User: A tryptophan, followed in its loop by a tyrosine and a histidine, stands out in a site on a SWIM-type domain-containing protein from Methanomicrobiales. How does this 73-residue minibinder sit there?

Target: MSDPLSDLASGSPLNDWMRKRIGAYYKSRGKKALDIVDQNRVKRYRDFFVVVGDTGEYVVEDDFCSCDDFLHRGGRCAHILAVKVARITGRFELIDLWYHEDLTGCSGGTAL

Starting binder: SMVNLRIQMLNLIKSAAISPEMFREGMRLFKEIVLSWHAGDKRKMRSAIRQMADLFKDPSPEMREVAQKMLNQ

This is the structural model for those sequences.
Amino acid sequence: MSDPLSDLASGSPLNDWMRKRIGAYYKSRGKKALDIVDQNRVKRYRDFFVVVGDTGEYVVEDDFCSCDDFLHRGGRCAHILAVKVARITGRFELIDLWYHEDLTGCSGGTAL
Amino acid sequence: SMVNLRIQMLNLIKSAAISPEMFREGMRLFKEIVLSWHAGDKRKMRSAIRQMADLFKDPSPEMREVAQKMLNQ
């Protein structure tokens, strides 16, 4: 059973078959990751990837996430998986600001 | 309880960082605390907590309490 994200990284398209594989391999976290990507909730700032959640935002960097799932379990949460899919497929909003600038509103609110 | 500790550290970083550089360093140290805690590396965790206290110059009583709770895990 091969990791579908490896095939995605090798150029396989994010079609219905690939989505089924991601859901089968990663279960609920994989399915949630696809929903996150499809809802355009992945943002790339100058310093971080950020995932928009229901009640806040989560900072993602490599195999780290600031969410409760990662804090408790230490494994790839839905947010880490979403960023991996988003980065491979280009499905993220690029924001040419440091994340802190956007949080404080000091940037003037310009998105790229 | 661990949700509260995460919230307290993240709120500290958001409220105390006055620049993007300071925010990034705070997040780097938060990452080190979480990763070292999962690895059981109390020496590394203690060092990262001390560095975070130094970064924000005057750690709150809440920050000291968070640090002690994580070290006692």

Expert: All structures here are computed, and each effect on binding is a prediction from the modelled interface, not a measurement. The binder's second helix runs from target Trp98, past Phe48 and Phe64, to Leu71. Its first helix lies alongside, with binder Arg6 forming a salt bridge to target Asp68. Each trial edits the incumbent, the best design so far, and is compared with it.

User: What does M27L+L35E do in the second helix?

Expert: The pair is predicted to be deleterious and is dropped. Binder Leu27 keeps methionine's contact with target Phe48 but misses Val59, while Glu35 gives up leucine's packing against target Phe70. Either loss of nonpolar contact could be responsible.

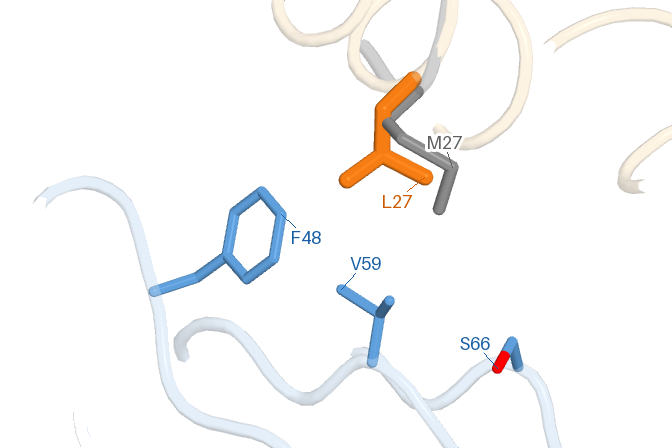
M27L is shown with the old side chain gray, the new one orange, and target Phe48, Val59 and Ser66 blue. Only one of the repeated predictions is pictured each time, with dashes for its possible hydrogen bonds; the text follows the consensus of the predictions, so the two can differ.

User: And F23N, a turn earlier?

Expert: The predicted effect is strongly negative. Binder Phe23 nestles among target Phe48, Tyr99, His100 and Leu103, whereas asparagine reaches only His100. A small polar amide probably cannot fill this largely aromatic hollow, and phenylalanine stays.

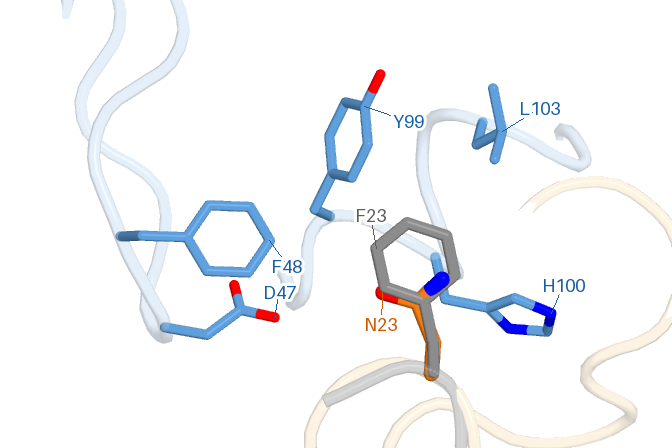
F23N is shown with target Phe48, Tyr99, His100 and Leu103.

User: How does K31Y fare in the same helix?

Expert: It is a far poorer predicted binder. Binder Lys31 lies against target Phe64 and forms a salt bridge with Glu61. Tyrosine lacks that charge, which may matter, but the variant cannot be placed reliably, so its contacts are unknown.

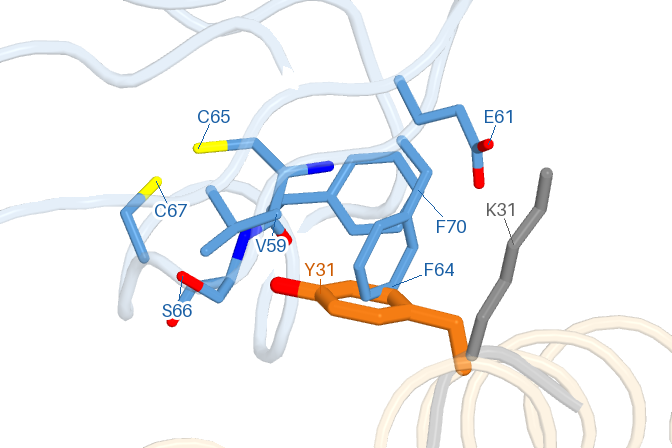
K31Y is laid onto the earlier pose, near target Glu61, Phe64 and Phe70.

User: What about K14F in the first helix?

Expert: This edit is predicted to be beneficial and joins the incumbent. Binder Lys14 has no stable partner, but phenylalanine meets target Tyr99 and Leu103, plausibly extending the hydrophobic cluster around binder Phe23. Binder Arg24 also gains a salt bridge to target Asp47, while some packing at the opposite end disappears.

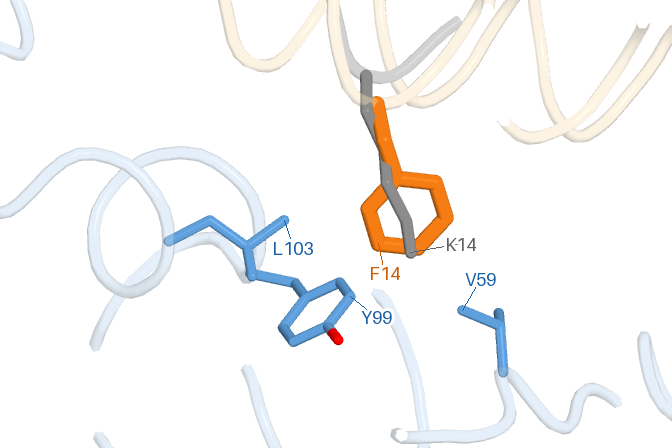
K14F is shown with target Val59, Tyr99 and Leu103.

User: What happens with M27V+V34L in the second helix?

Expert: The predicted effect is strongly negative, so neither is kept. In the incumbent, Met27 touches target Phe48 and Val59, and Val34 sits among target Phe64, Phe70 and Leu71. Both replacements stay nonpolar, suggesting that shape matters, but the pose is too uncertain to assign blame.

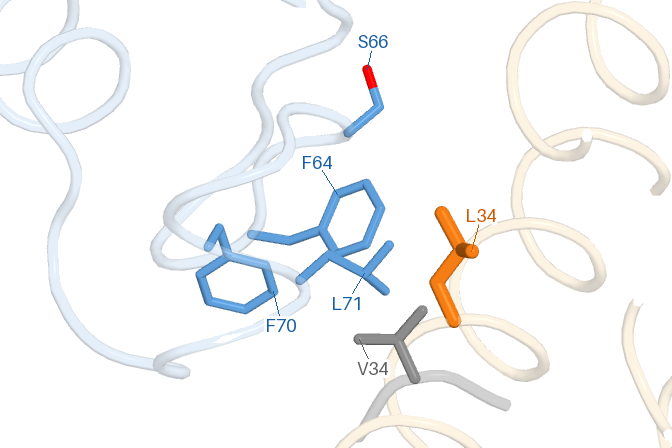
V34L is shown with target Phe64, Phe70 and Leu71.

User: And V34L+H38N, toward that helix's end?

Expert: This pair is predicted to be strongly deleterious, and the incumbent stands. Binder Leu34 loses valine's contact with target Phe70. Binder His38 hydrogen-bonds to the backbone of target Phe70 and Leu71, but Asn38 holds only Leu71, and the binder shifts. Both trials containing V34L fare badly, though neither isolates it.

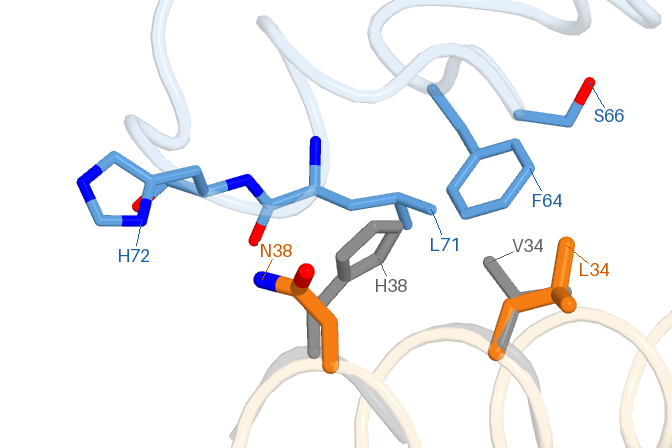
V34L+H38N is shown near target Phe64, Leu71 and His72, with the old binder laid onto the new pose.

User: What does M27G do on its own?

Expert: It gives a far poorer predicted binder, with no dependable pose. Glycine removes the side chain that spans target Phe48 and Val59, and it also tends to destabilize helices. Either could explain the result, and methionine stays.

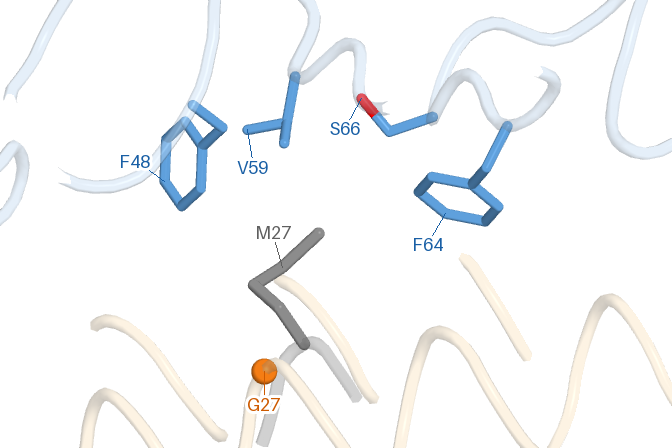
M27G is shown with target Phe48, Val59 and Phe64.

User: How about F30Q, midway along the second helix?

Expert: The predicted effect is negative, so it is set aside. Binder Phe30 touches target Phe64 and Ser66, while glutamine keeps only Phe64, probably covering this surface less well than a ring. Binder Arg6 also moves its hydrogen bond from the backbone of target Ser66 to that of Leu71.

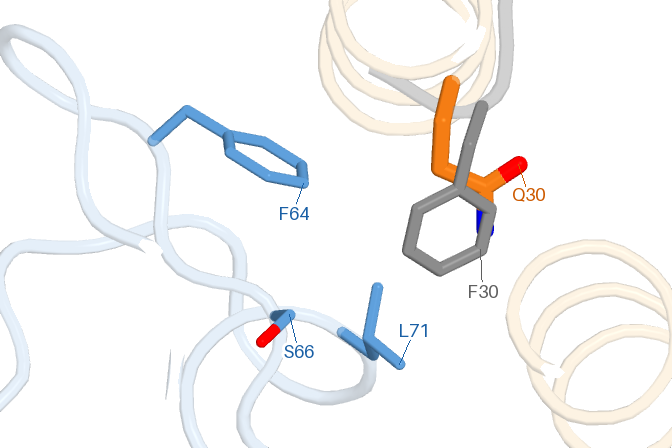
F30Q is shown with target Phe64, Ser66 and Leu71.

User: What comes of L10F in the first helix?

Expert: It is predicted to be strongly deleterious, and leucine remains. Both side chains touch target Ser66, and binder Arg6 makes the same switch as before. The ring may be too bulky here, but the contacts do not clearly explain so large a drop.

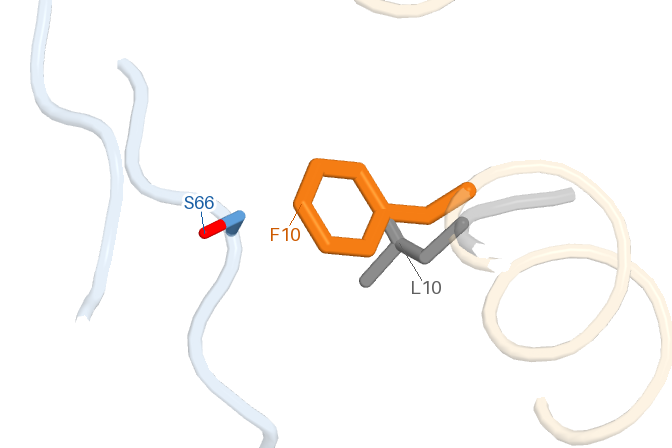
L10F is shown with target Ser66.

User: And A17L+R24E, in the connecting loop and second helix?

Expert: The variant is a far poorer predicted binder and is discarded. Binder Arg24 pairs with target Asp47 and leans on Phe48 and Trp98. Glutamate instead puts a negative charge beside Asp47, where repulsion is likely. Binder Leu17 also loses alanine's backbone hydrogen bond to target His100, although binder Ile18 picks one up. The edits' shares cannot be separated.

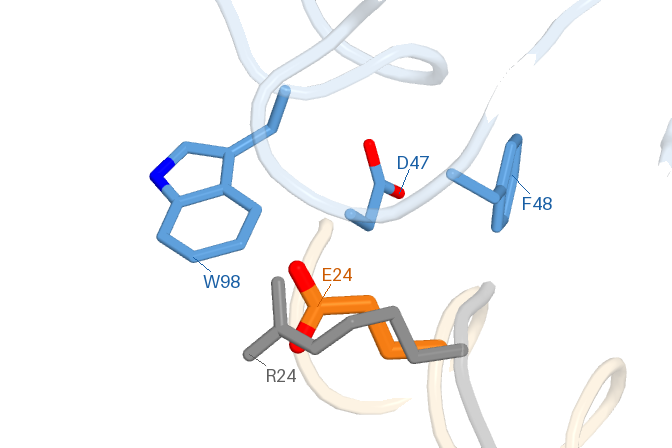
R24E is shown with target Asp47, Phe48 and Trp98.

User: What does R64Q do in the binder's fourth helix?

Expert: The predicted effect is positive, and the edit is carried forward. Neither side chain has a stable target contact. Binder Phe30 gains packing with target Leu71, and binder Arg6 switches to that residue's backbone, but both changes also appear in poorer variants. The contacts leave this gain unexplained.

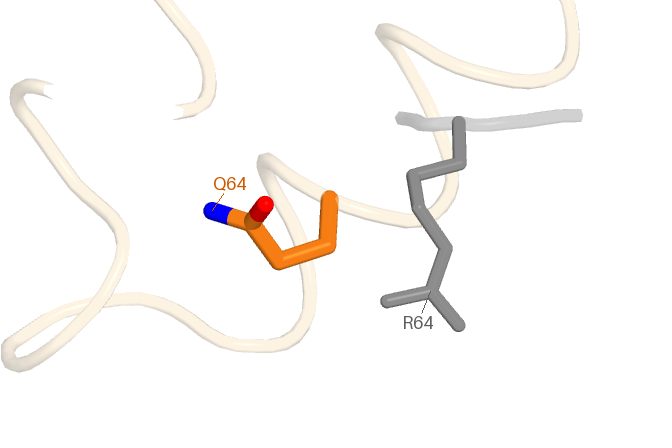
R64Q is shown with the old binder laid onto the new pose and no target residue close enough to draw.

User: How does I7M+E21R fare, across the first two helices?

Expert: It is predicted to be neutral, so the incumbent stays. Binder Ile7 only grazes target Asp68 and Leu71, and methionine settles against Leu71 with no evident net benefit. Binder position 21 has no lasting target contact with either charge.

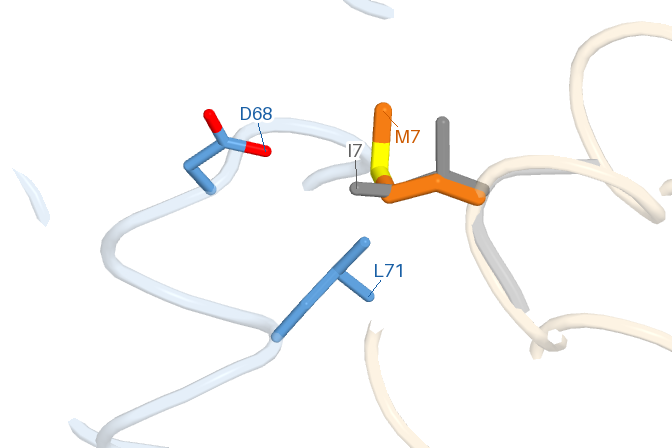
I7M is shown with target Asp68 and Leu71.

User: What about A17P+P20S, where the loop enters the second helix?

Expert: This is a better predicted binder and becomes the incumbent. Binder Pro20 rests against target Trp98 and His100, whereas serine both touches His100 and hydrogen-bonds to it. Binder Pro17, lacking an amide hydrogen, loses alanine's backbone bond to that histidine. The new bond or a stiffer loop could account for the gain.

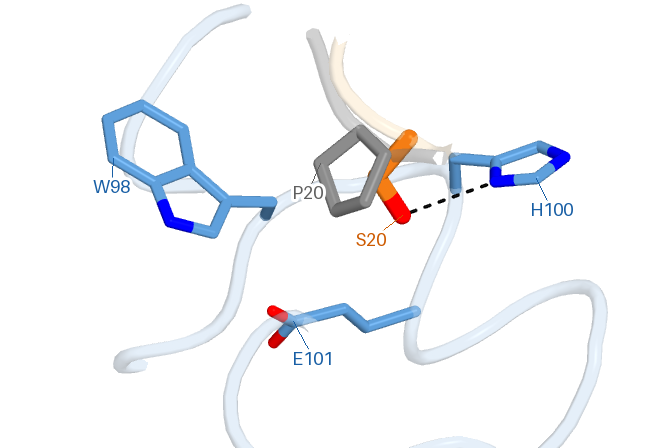
P20S is shown with target Trp98, His100 and Glu101.

User: And E65R in the fourth helix?

Expert: Predicted binding is essentially unchanged, and the edit is not kept. Neither glutamate nor arginine engages the target from here, which is consistent with the charge reversal making little difference.

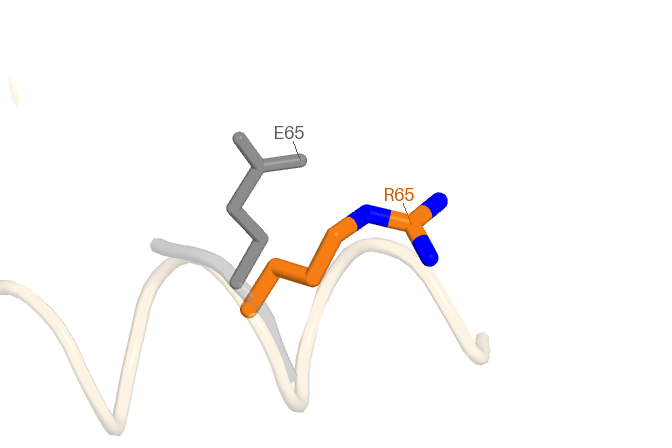
E65R is shown with no target residue close enough to draw.

User: What happens with S20P+K31R in the second helix?

Expert: The pair is predicted to be deleterious and is dropped. Binder Arg31 preserves lysine's salt bridges to target Glu61 and Asp62 and its contact with Phe64. Binder Pro20 loses the hydrogen bond to target His100 and only brushes that loop, making it the likelier cause, though it is not tested alone.

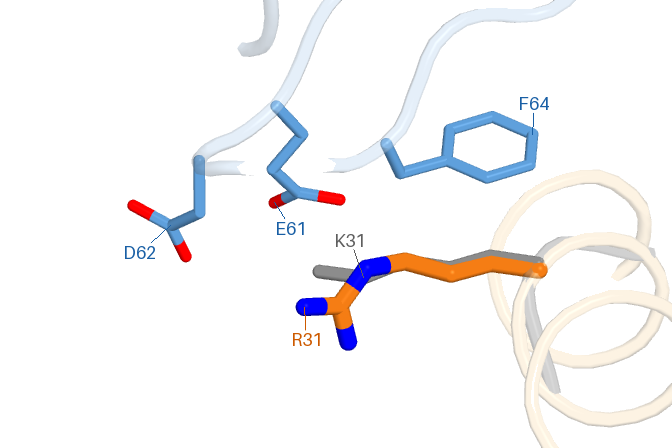
K31R is shown with target Glu61, Asp62 and Phe64.

User: How about I18Q+R24A, in the loop and second helix?

Expert: The predicted effect is strongly negative, leaving the incumbent in place. Binder position 18 skims target His100 either way. Alanine gives up Arg24's packing against target Asp47 and Trp98, and binder Lys31 loses its bridge to target Glu61. This suggests that the long arginine matters, without proving it.

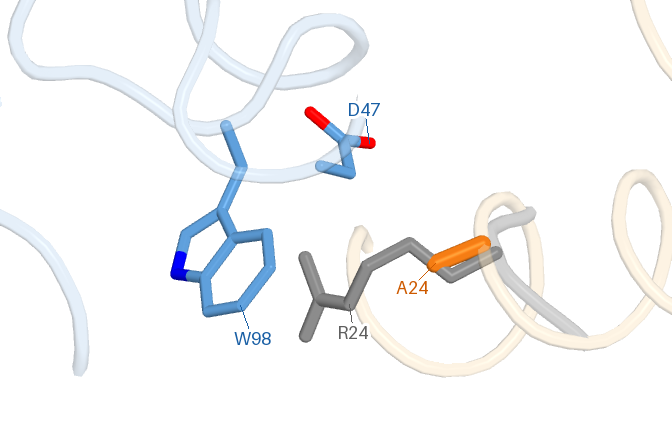
R24A is shown with target Asp47 and Trp98.

User: What does F14N+F30I do across the first two helices?

Expert: It makes a poorer predicted binder, so both rings stay. Binder Phe14 covers target Tyr99 and Leu103, while asparagine hardly reaches Leu103. Binder Phe30 spans target Phe64 and Leu71, while isoleucine only grazes Phe64. Both edits probably reduce the nonpolar surface buried.

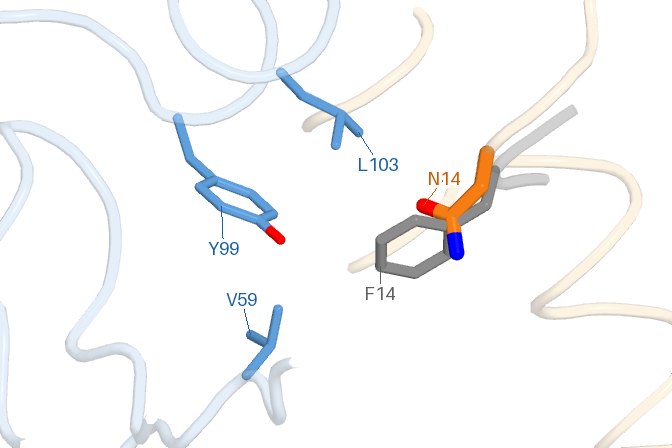
F14N is shown with target Val59, Tyr99 and Leu103.

User: And S20H+R24Y, early in the second helix?

Expert: The predicted effect is negative, and neither is adopted. Binder His20 hydrogen-bonds to target Trp98 in place of His100. Binder Tyr24 still touches target Asp47 but trades Trp98 for Phe48. Losing either the His100 bond or the positive charge near Asp47 may outweigh the new contacts.

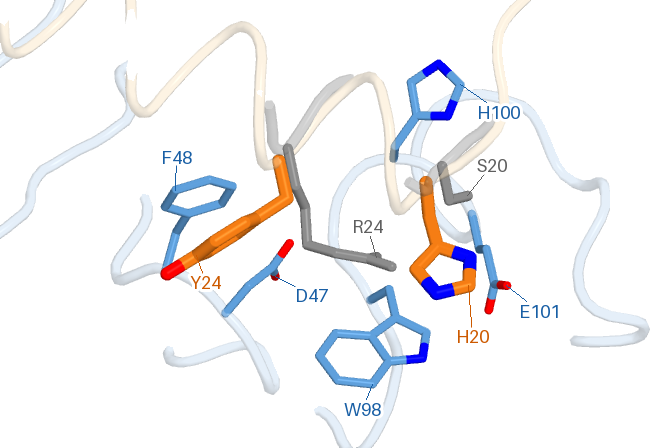
S20H+R24Y is shown with target Asp47, Phe48, Trp98 and His100.

User: What about R6M+L35M, in the first and second helices?

Expert: The pair is predicted to be beneficial and is carried forward. Binder Met6 loses arginine's hydrogen bond to the backbone of target Leu71 and scarcely touches it. Binder Met35 lies against target Phe64 and Phe70, as leucine does in the incumbent. Elsewhere, binder Val3 gains contact with target Leu71, and binder His38 with target Arg73. This end may settle more snugly, but neither edit can be credited alone.

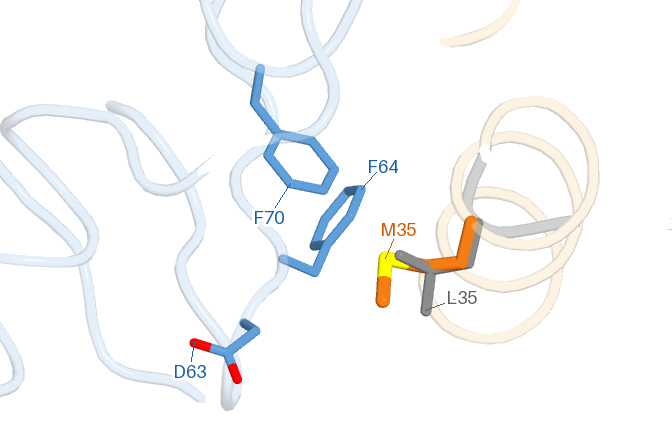
L35M is shown with target Asp63, Phe64 and Phe70.

User: Which design is best overall?

Expert: The incumbent carrying R6M+K14F+A17P+P20S+L35M+R64Q is a far better predicted binder than the starting design, and its interface is modelled with confidence.

Its sequence is: SMVNLMIQMLNLIFSAPISSEMFREGMRLFKEIVMSWHAGDKRKMRSAIRQMADLFKDPSPEMQEVAQKMLNQ

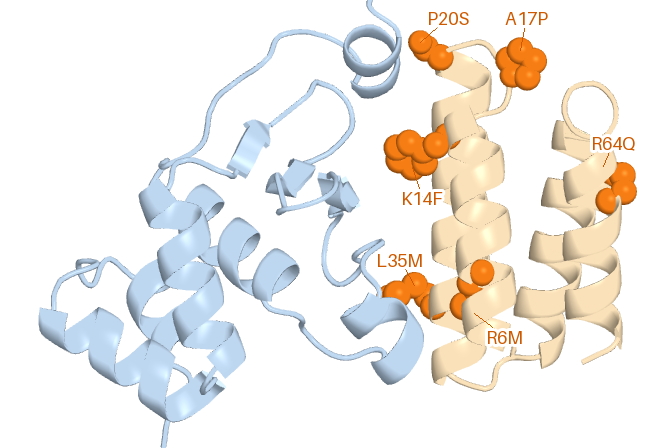
The whole final complex is shown with the target pale blue, the binder pale orange, and side chains that differ from the start as orange spheres.

User: What does this target want from a binder?

Expert: The predictions favor a closely fitted hydrophobic face. Binder Phe14 and Phe23 supply rings against target Tyr99 and Leu103, Met27 reaches target Phe48 and Val59, and Phe30 covers target Phe64 and Leu71. Single edits support each of these. Paired edits suggest keeping compact Val34 and a nonpolar residue at binder position 35, both against target Phe64 and Phe70.

Around that face, they favor positive side chains near the target's acids, with binder Lys31 beside target Glu61 and Asp62, and binder Arg24 beside target Asp47 and Trp98. Hydrogen bonds hold the two ends, from binder Ser20 to target His100 and from binder His38 to the backbone of target Phe70 and Leu71. Most of this polar evidence comes from paired edits, so it is less certain.

The predictions disfavor small or polar replacements in the hydrophobic face, phenylalanine at binder position 10 and tyrosine at 31. More tentatively, they also argue against enlarging binder Val34 or placing an acid at binder position 24 or 35.